# Fitting a Minibinder to FliW

How can a small protein hold on to a surface built largely from loops, where greasy side chains lie among backbone groups that need hydrogen bonds? Burying the former is favorable, while burying the latter without partners is costly. This is the problem posed by our site on the flagellar assembly factor FliW from Nocardioidaceae.

Target sequence: MDIPVIELAHPMPGFPADERFALVRLDDTGVLHGFRSLDSDDLQFVVVPPAPFYPDYAPEIADDVADELGISSDSADDVLVLLVVRAGATLADTTVNLRAPLVVNPATRRASQVILDDVALPLAAPLVA

Starting binder sequence: SELRIIKVREEMSREEAEDVIRKVKENGIEGVALEPRKDENGKDVLDIDITYDEDNPEAGERALILVMFAIYFVRWSHRNQ

Here is the predicted structure of the unmutated complex.
């Protein structure tokens, strides 16, 4: 699932100048994806789907975020919710951010990293339980 | 329900393959069989078989993602000296 140009509705924290990204495969099997900046040569975030790791994870997308990403009730099932990976020194130390998922609408090619209000969601949840 | 197998071959040195095997075992990643081999050209490869229940395809996806992360970490550690 490659998306050649995705426009951010809001900059990712720490990267105010990066507005356009691509979703690209990082391996031949296509299970690892990079969210790679088109505005900076060296900026990429590794992303994974939540279901293989946190099957009960079901964040609610606020109406204003849905409007900004062009998400309609008819297209909501096509929206990608992706977890941003923070690589640790080992696989056991590698985490995903359950509090701030990357939400991508493939139909409009818009995305945002959404900071959820639920403070019980960890910023650094283990990838390997 | 039936078991399914994802078969992947990755080119890597014998030393890298042994490190990947170690990381997969250390992290308790289930359903993964790893076999260092030589391909038809004599190059070192790692054969990866991931077995999962067809009724739970997310288990296969989880195992594959984790194995690919293990490979990523091993390749990175061997290049950053």
């Amino acid at each position: 699932m490659d998306i050649p140009v995705i426009e951010l509705a809001h900059p990712m924290p720490g990267f105010p100048a990066d507005e356009r990204f691509a979703l690209v495969r990082l391996d031949d099997t296509g299970v690892l994806h990079g969210f790679r900046s088109l505005d900076s040569d060296d900026l990429q975030f590794v992303v994974v789907p939540p279901a293989p790791f946190y099957p009960d994870y079901a964040p609610e997308i606020a109406d204003d975020v849905a409007d900004e990403l062009g998400i309609s009730s008819d297209s909501a099932d096509d929206v990608l919710v992706l977890l941003v990976v923070r690589a640790g020194a080992t696989l056991a130390d590698t985490t995903v951010n359950l509090r701030a998922p990357l939400v991508v609408n493939p139909a409009t090619r818009r995305a945002s990293q959404v900071i959820l209000d639920d403070v019980a969601l960890p910023l650094a949840a283990p990838l390997v339980a | 329900s039936e078991l399914r197998i994802i078969k992947v071959r990755e080119e890597m040195s014998r030393e890298e393959a042994e490190d990947v095997i170690r990381k997969v075992k250390e992290n308790g990643i289930e359903g993964v069989a790893l076999e260092p081999r030589k391909d038809e050209n004599g190059k070192d490869v790692l054969d990866i078989d991931i077995t999962y229940d067809e009724d739970n395809p997310e288990a296969g996806e989880r195992a594959l993602i984790l194995v690919m992360f293990a490979i990523y970490f091993v390749r990175w550690s061997h290049r950053n000296q």

The binder has 81 residues and meets FliW mainly through its second helix. Every structure and outcome here comes from computation, with no affinity measured. Each candidate is made from, and compared with, the current lead, initially the starting binder. Swaps always concern binder residues.

## 1. Arg62Gln and Leu66Arg

In helix 2, Arg62 rests against FliW's Pro52 and Phe53, and Leu66 against its Phe53, Leu127 and Val128. With Arg62Gln and Leu66Arg, this binder is predicted to grip the target far worse. No reliable pose emerges. A charge among nonpolar groups is plausibly costly, but the two swaps cannot be separated.

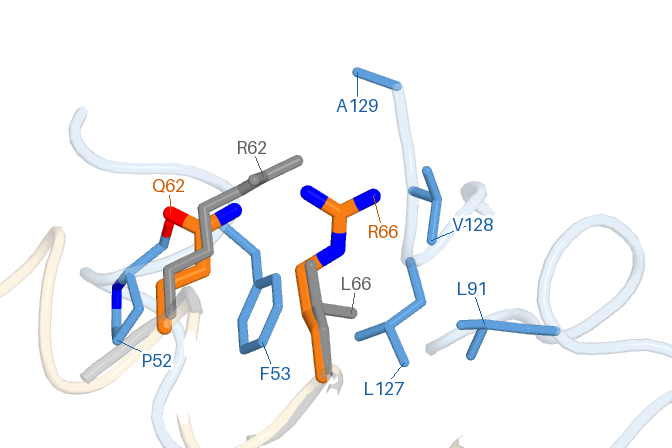
Arg62Gln and Leu66Arg laid onto the earlier pose near FliW's Pro52, Phe53 and Leu127, with old side chains gray, new ones orange and target residues blue. Here and below, any dashes link polar atoms that lie close in one sampled model; only those that persist from model to model count as bonds in the text.

## 2. Ile65Glu

Ile65, in helix 2, nestles among FliW's Val31, Pro49 and Phe53. The computed verdict on Ile65Glu is sharply reduced binding. The binder cannot be placed with confidence, probably because this greasy patch cannot compensate a carboxylate for losing its water.

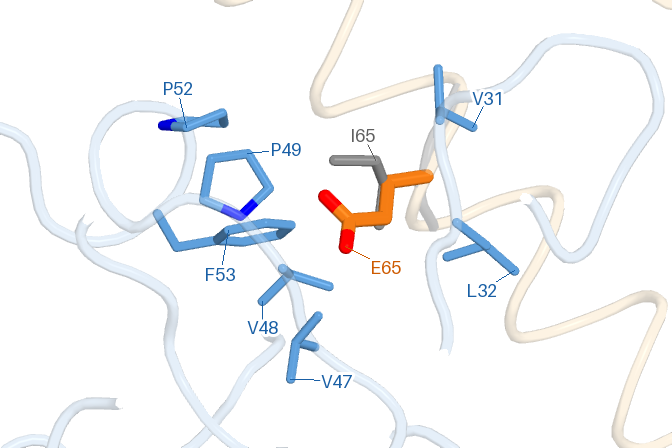
Ile65Glu laid onto the earlier pose near FliW's Val31, Pro49 and Phe53.

## 3. Asn27Ile and Glu61Trp

Asn27 in helix 1 touches FliW's Leu91, and Glu61 in helix 2 touches its Pro52. Asn27Ile with Glu61Trp yields a binder expected to grip far less firmly than the current lead. There is no dependable pose to explain why, but added hydrophobicity is evidently no guarantee of improvement.

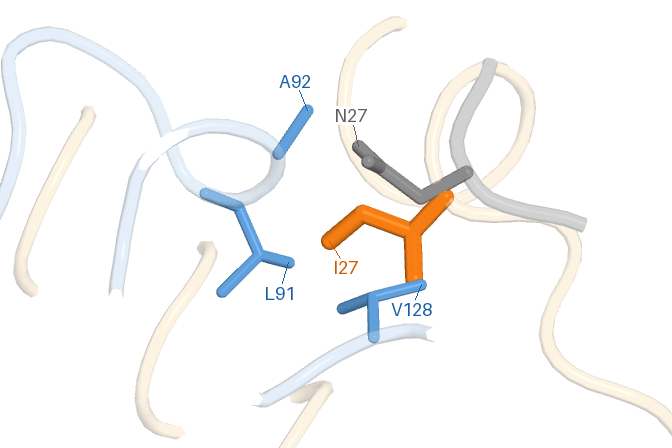
Asn27Ile laid onto the earlier pose near FliW's Leu91, Ala92 and Val128.

## 4. Ile29Trp

Ile29, in a binder loop, only grazes FliW's Leu91. The model suggests that Ile29Trp leaves affinity much lower than before. Tryptophan does settle against that leucine, but the binder's Asn27 loses hold of it, so the bulky ring may crowd out an existing contact.

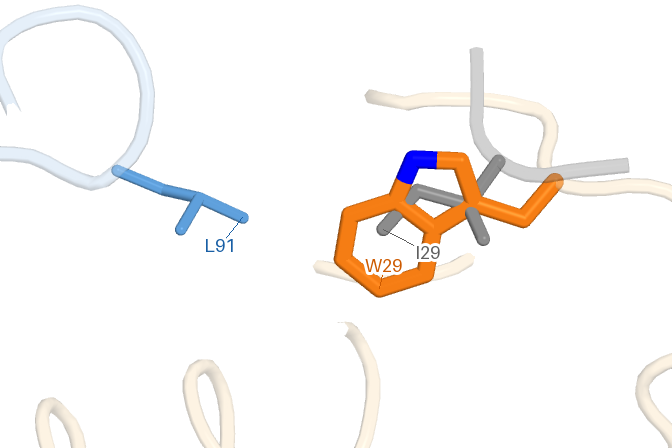
Ile29Trp beside FliW's Leu91.

## 5. Leu66Gln

Leu66 meets FliW's Phe53, Leu127 and Val128. With Leu66Gln, the modelled grip is worse. Glutamine still touches the target's Phe53 and Val128, and hydrogen-bonds to the backbone of its Leu127. That bond apparently does not repay the cost of putting a polar amide where leucine fits.

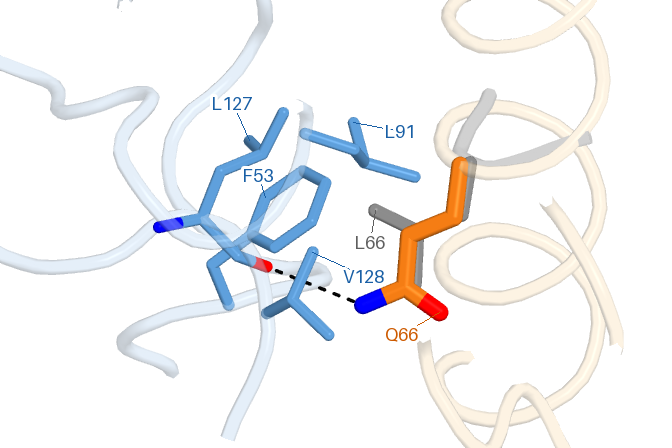
Leu66Gln with FliW's Phe53, Leu127 and Val128.

## 6. Leu64Ala and Leu66Phe

Leu64 in helix 2 covers FliW's Thr29 and Val31, while Leu66 faces the patch around its Phe53. The predicted verdict on Leu64Ala with Leu66Phe is greatly reduced binding. No trustworthy pose results. Alanine may cover too little, or phenylalanine may need too much room.

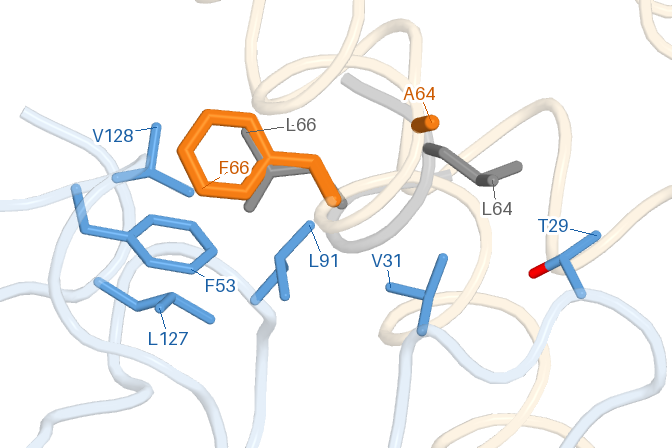
Leu64Ala and Leu66Phe with FliW's Thr29, Val31, Phe53 and Leu127.

## 7. Arg62Val

Arg62 lies along FliW's Pro52 and Phe53. Arg62Val yields a binder computed to hold far less firmly than the current lead. Its placement is uncertain. Valine lacks arginine's reach and charge, and its branching near the backbone suits helices poorly; any of these could matter.

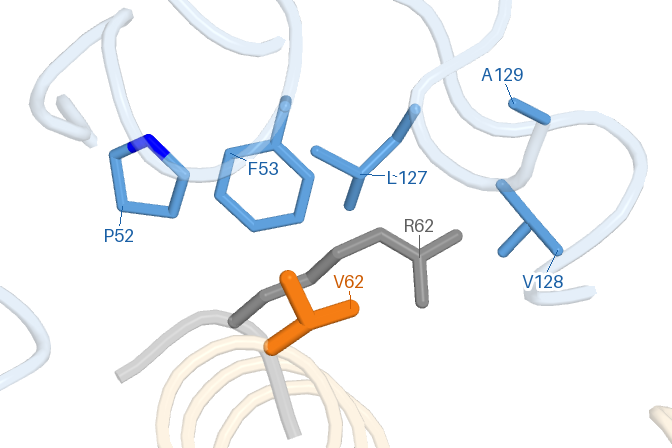
Arg62Val with FliW's Pro52 and Phe53.

## 8. Arg62Lys and Leu64Pro

Arg62 contacts FliW's Pro52 and Phe53, and Leu64 its Thr29 and Val31. The model puts affinity far lower after Arg62Lys and Leu64Pro. Lysine keeps arginine's partners, but proline retains only the target's Val31, and the binder's Phe69 loses FliW's Val48. Proline, lacking a backbone amide hydrogen, may distort helix 2, though lysine could contribute too.

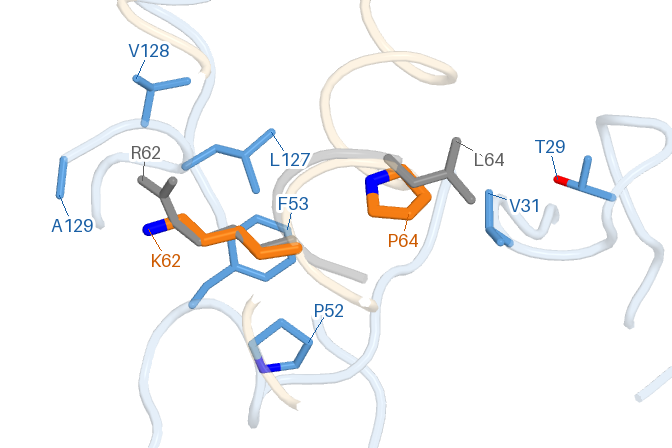
Arg62Lys and Leu64Pro with FliW's Thr29, Val31, Pro52 and Phe53.

## 9. Ile65Phe and Phe73Glu

Ile65 touches FliW's Val31, Pro49 and Phe53; farther along helix 2, Phe73 touches its Thr90 and Leu91. With Ile65Phe and Phe73Glu, the predicted grip is about the same, so the starting binder remains the current lead.

Phe65 gives up the target's Pro49 but reaches its Leu32, Val48 and Leu127, the last two of which the binder's Phe69 loses. Glu73 merely brushes the nearby target loop. A gain at one position may offset a loss at the other, but neither swap is tested alone.

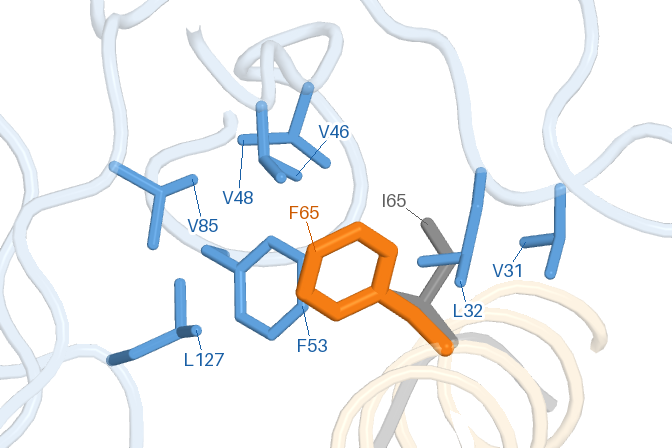
Ile65Phe with FliW's Val31, Leu32, Val48, Phe53 and Leu127.

## 10. Phe73Trp

Phe73 leans on Thr90 and Leu91 in a FliW loop. The computed verdict on Phe73Trp is improved binding, and this candidate becomes the current lead. Tryptophan keeps both partners and extends to the target's Gly88 and Ala89, so its broader ring probably helps by covering more of the loop.

Elsewhere, the binder's Tyr72 gains FliW's Leu26, and Phe69 trades the target's Val48 for its Thr94. Less favorably, the binder's Met68 loses FliW's Leu32, and Glu10 approaches the target's like-charged Asp28.

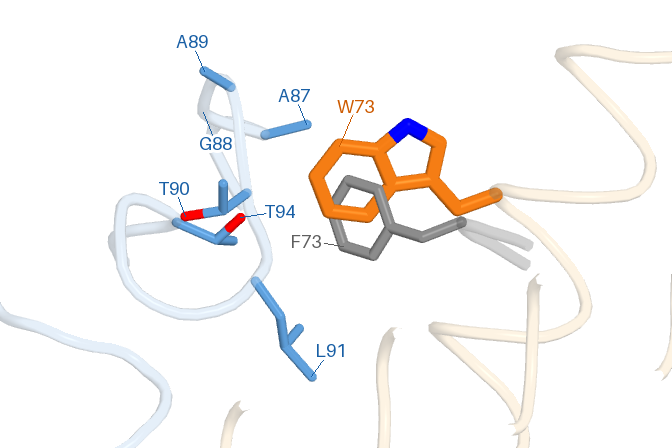
Phe73Trp with FliW's Gly88, Ala89, Thr90 and Leu91.

## 11. Glu61Tyr and Tyr72Phe

Glu61 touches FliW's Pro52. Tyr72, also in helix 2, sits against the target's Leu26, Leu32 and Val46 and hydrogen-bonds to its Gln44. Glu61Tyr with Tyr72Phe yields a much weaker predicted grip than the current lead's. Tyr61 adds FliW's Val31 and Pro49, while Phe72 keeps the nonpolar contacts but has no hydroxyl for the bond. Either the missing bond or the change at 61 could be responsible.

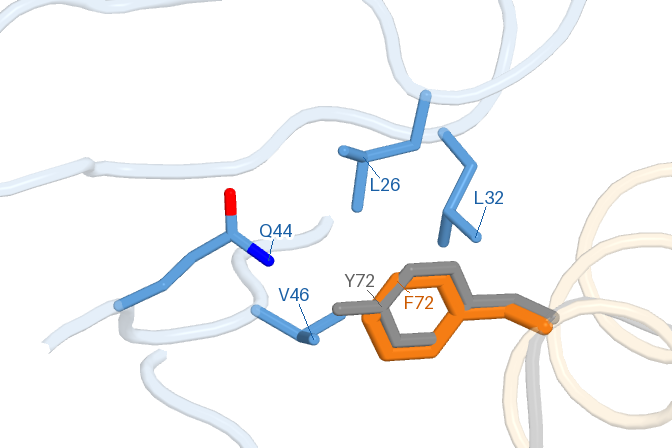
Tyr72Phe with FliW's Leu26, Leu32, Gln44 and Val46.

## 12. Lys23Glu and Ser77Gln

Lys23 in helix 1 scarcely reaches FliW's Leu91, and Ser77 in helix 2 has no lasting target contact. The model suggests that Lys23Glu and Ser77Gln leave affinity higher than before, and both join Trp73 in the current lead.

Glu23 rests on the target's Thr90 and hydrogen-bonds to its Leu91 backbone, while Gln77 just skims its Ala89. Trp73 exchanges packing against FliW's Gly88 and Leu91 for a hydrogen bond to the Gly88 backbone, and the binder's Asn27 gains the target's Val128. Satisfying the loop's backbone plausibly explains the gain, but the credit belongs to the pair.

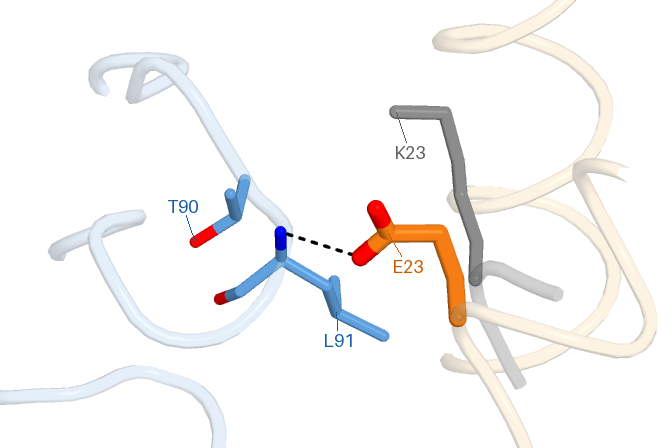
Lys23Glu with FliW's Thr90 and Leu91.

## 13. Ile29Met and Arg62Ile

Ile29 grazes FliW's Leu91, and Arg62 lies on its Pro52 and Phe53. With Ile29Met and Arg62Ile, this binder is expected to grip far worse. Methionine presses on the leucine and isoleucine keeps arginine's partners, while the binder's Glu23 loses FliW's Thr90. These small shifts do not readily explain so large a drop.

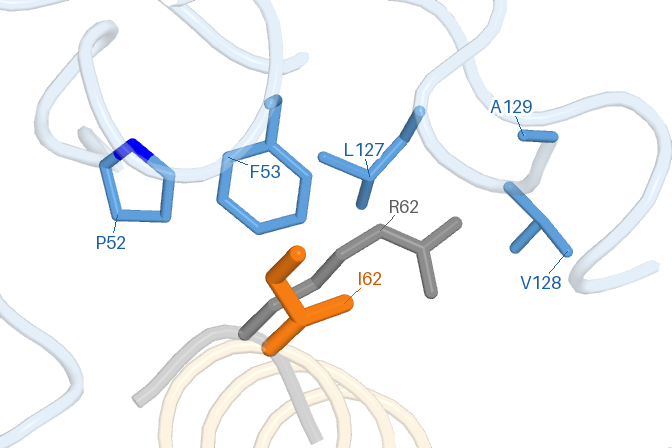
Arg62Ile with FliW's Pro52 and Phe53.

## 14. Tyr72Thr

Tyr72 spans FliW's Leu26, Leu32 and Val46 and bonds to its Gln44. The modelled verdict on Tyr72Thr is reduced binding. Only a faint contact with the target's Leu32 survives. Threonine has a hydroxyl too, but seems too short to deliver it or to replace the ring's surface.

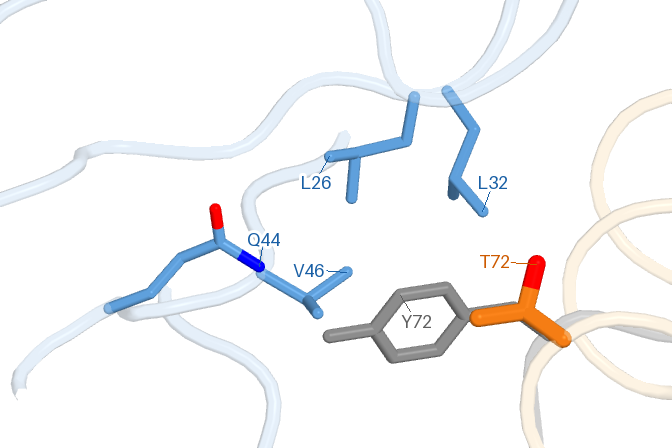
Tyr72Thr with FliW's Leu26, Leu32, Gln44 and Val46.

## 15. Glu58Leu

Glu58, early in helix 2, touches FliW's Ala51. Glu58Leu yields a binder predicted to grip more firmly than the current lead, and the swap is carried forward. Leucine contacts both the target's Ala51 and its Pro52. Neither side chain offers a charge any partner, so a helix-friendly hydrocarbon is probably the better match.

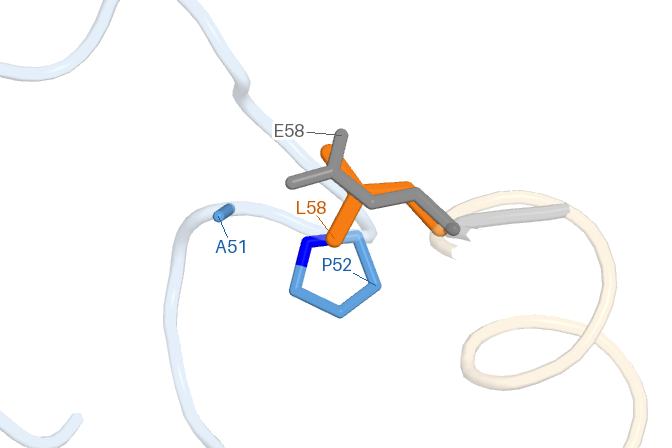
Glu58Leu with FliW's Ala51 and Pro52.

## 16. Arg4Glu

Arg4, in strand 1, makes no persistent contact with FliW. The model suggests that Arg4Glu leaves affinity about where it was, and the swap is not kept. Glutamate also finds no steady partner, which likely explains why reversing the charge matters little.

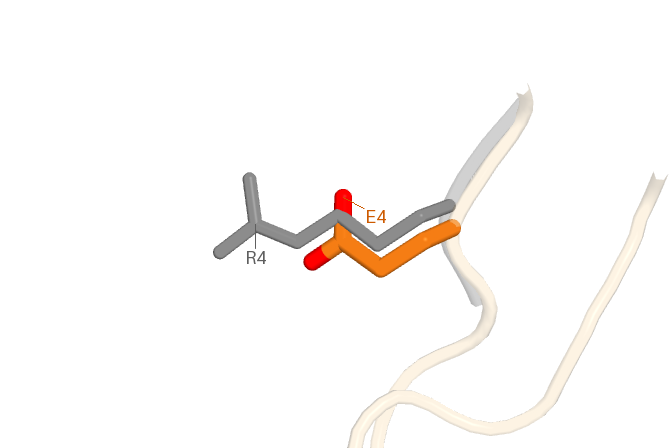
Arg4Glu, with no target residue near enough to draw.

## 17. Leu66Met

Leu66 still sits against FliW's Phe53, Leu127 and Val128. With Leu66Met, the computed grip is worse, so leucine stays. Methionine keeps the same partners, but the binder's Glu23 loses the target's Thr90 and now touches its Leu91 without the backbone bond. The longer, more flexible chain may subtly change how the binder sits.

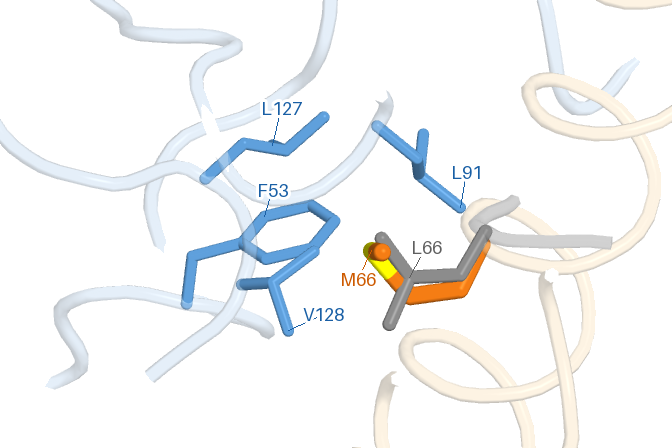
Leu66Met with FliW's Phe53, Leu91, Leu127 and Val128.

## What FliW asks of a binder

The best design overall is candidate 15, carrying Lys23Glu, Glu58Leu, Phe73Trp and Ser77Gln. It is predicted to bind far better than the start, through a confidently modelled interface.

Final sequence: SELRIIKVREEMSREEAEDVIREVKENGIEGVALEPRKDENGKDVLDIDITYDEDNPLAGERALILVMFAIYWVRWQHRNQ

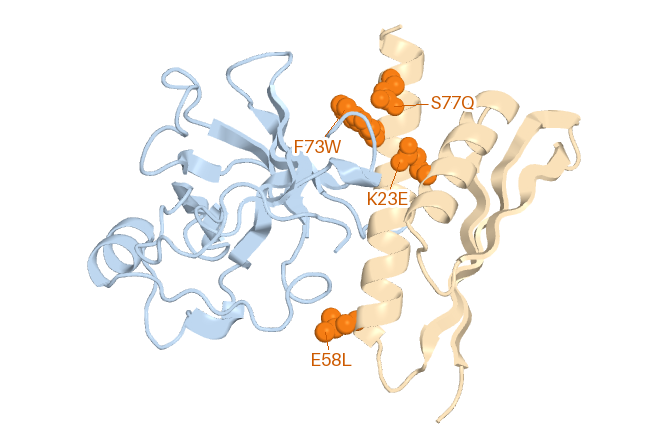
The whole final complex, with FliW pale blue, the binder pale orange and side chains that differ from the start as orange spheres.

The predictions favor a largely nonpolar face on binder helix 2: leucine at 58, an uncharged hydrophobic residue at 65, and leucine rather than glutamine or methionine at 66. Leu64, Met68 and Phe69 complete this face, though none is tested alone. Arginine is favored at 62, where every candidate replacing it fares much worse, although only valine is tried in isolation.

Around that face, the predictions favor binder side chains that combine packing with a hydrogen bond: Tyr72 to FliW's Gln44, Trp73 to its Gly88 backbone, and Glu23, introduced alongside Gln77, to its Leu91 backbone. They disfavor a carboxylate at 65, a bulky ring at 29 and a short side chain at 72. Paired swaps also suggest caution with aromatics at 61 and with alanine or proline at 64. On this surface, extra contacts alone do not ensure better predicted binding; the side chain's shape and polarity must suit its neighbors.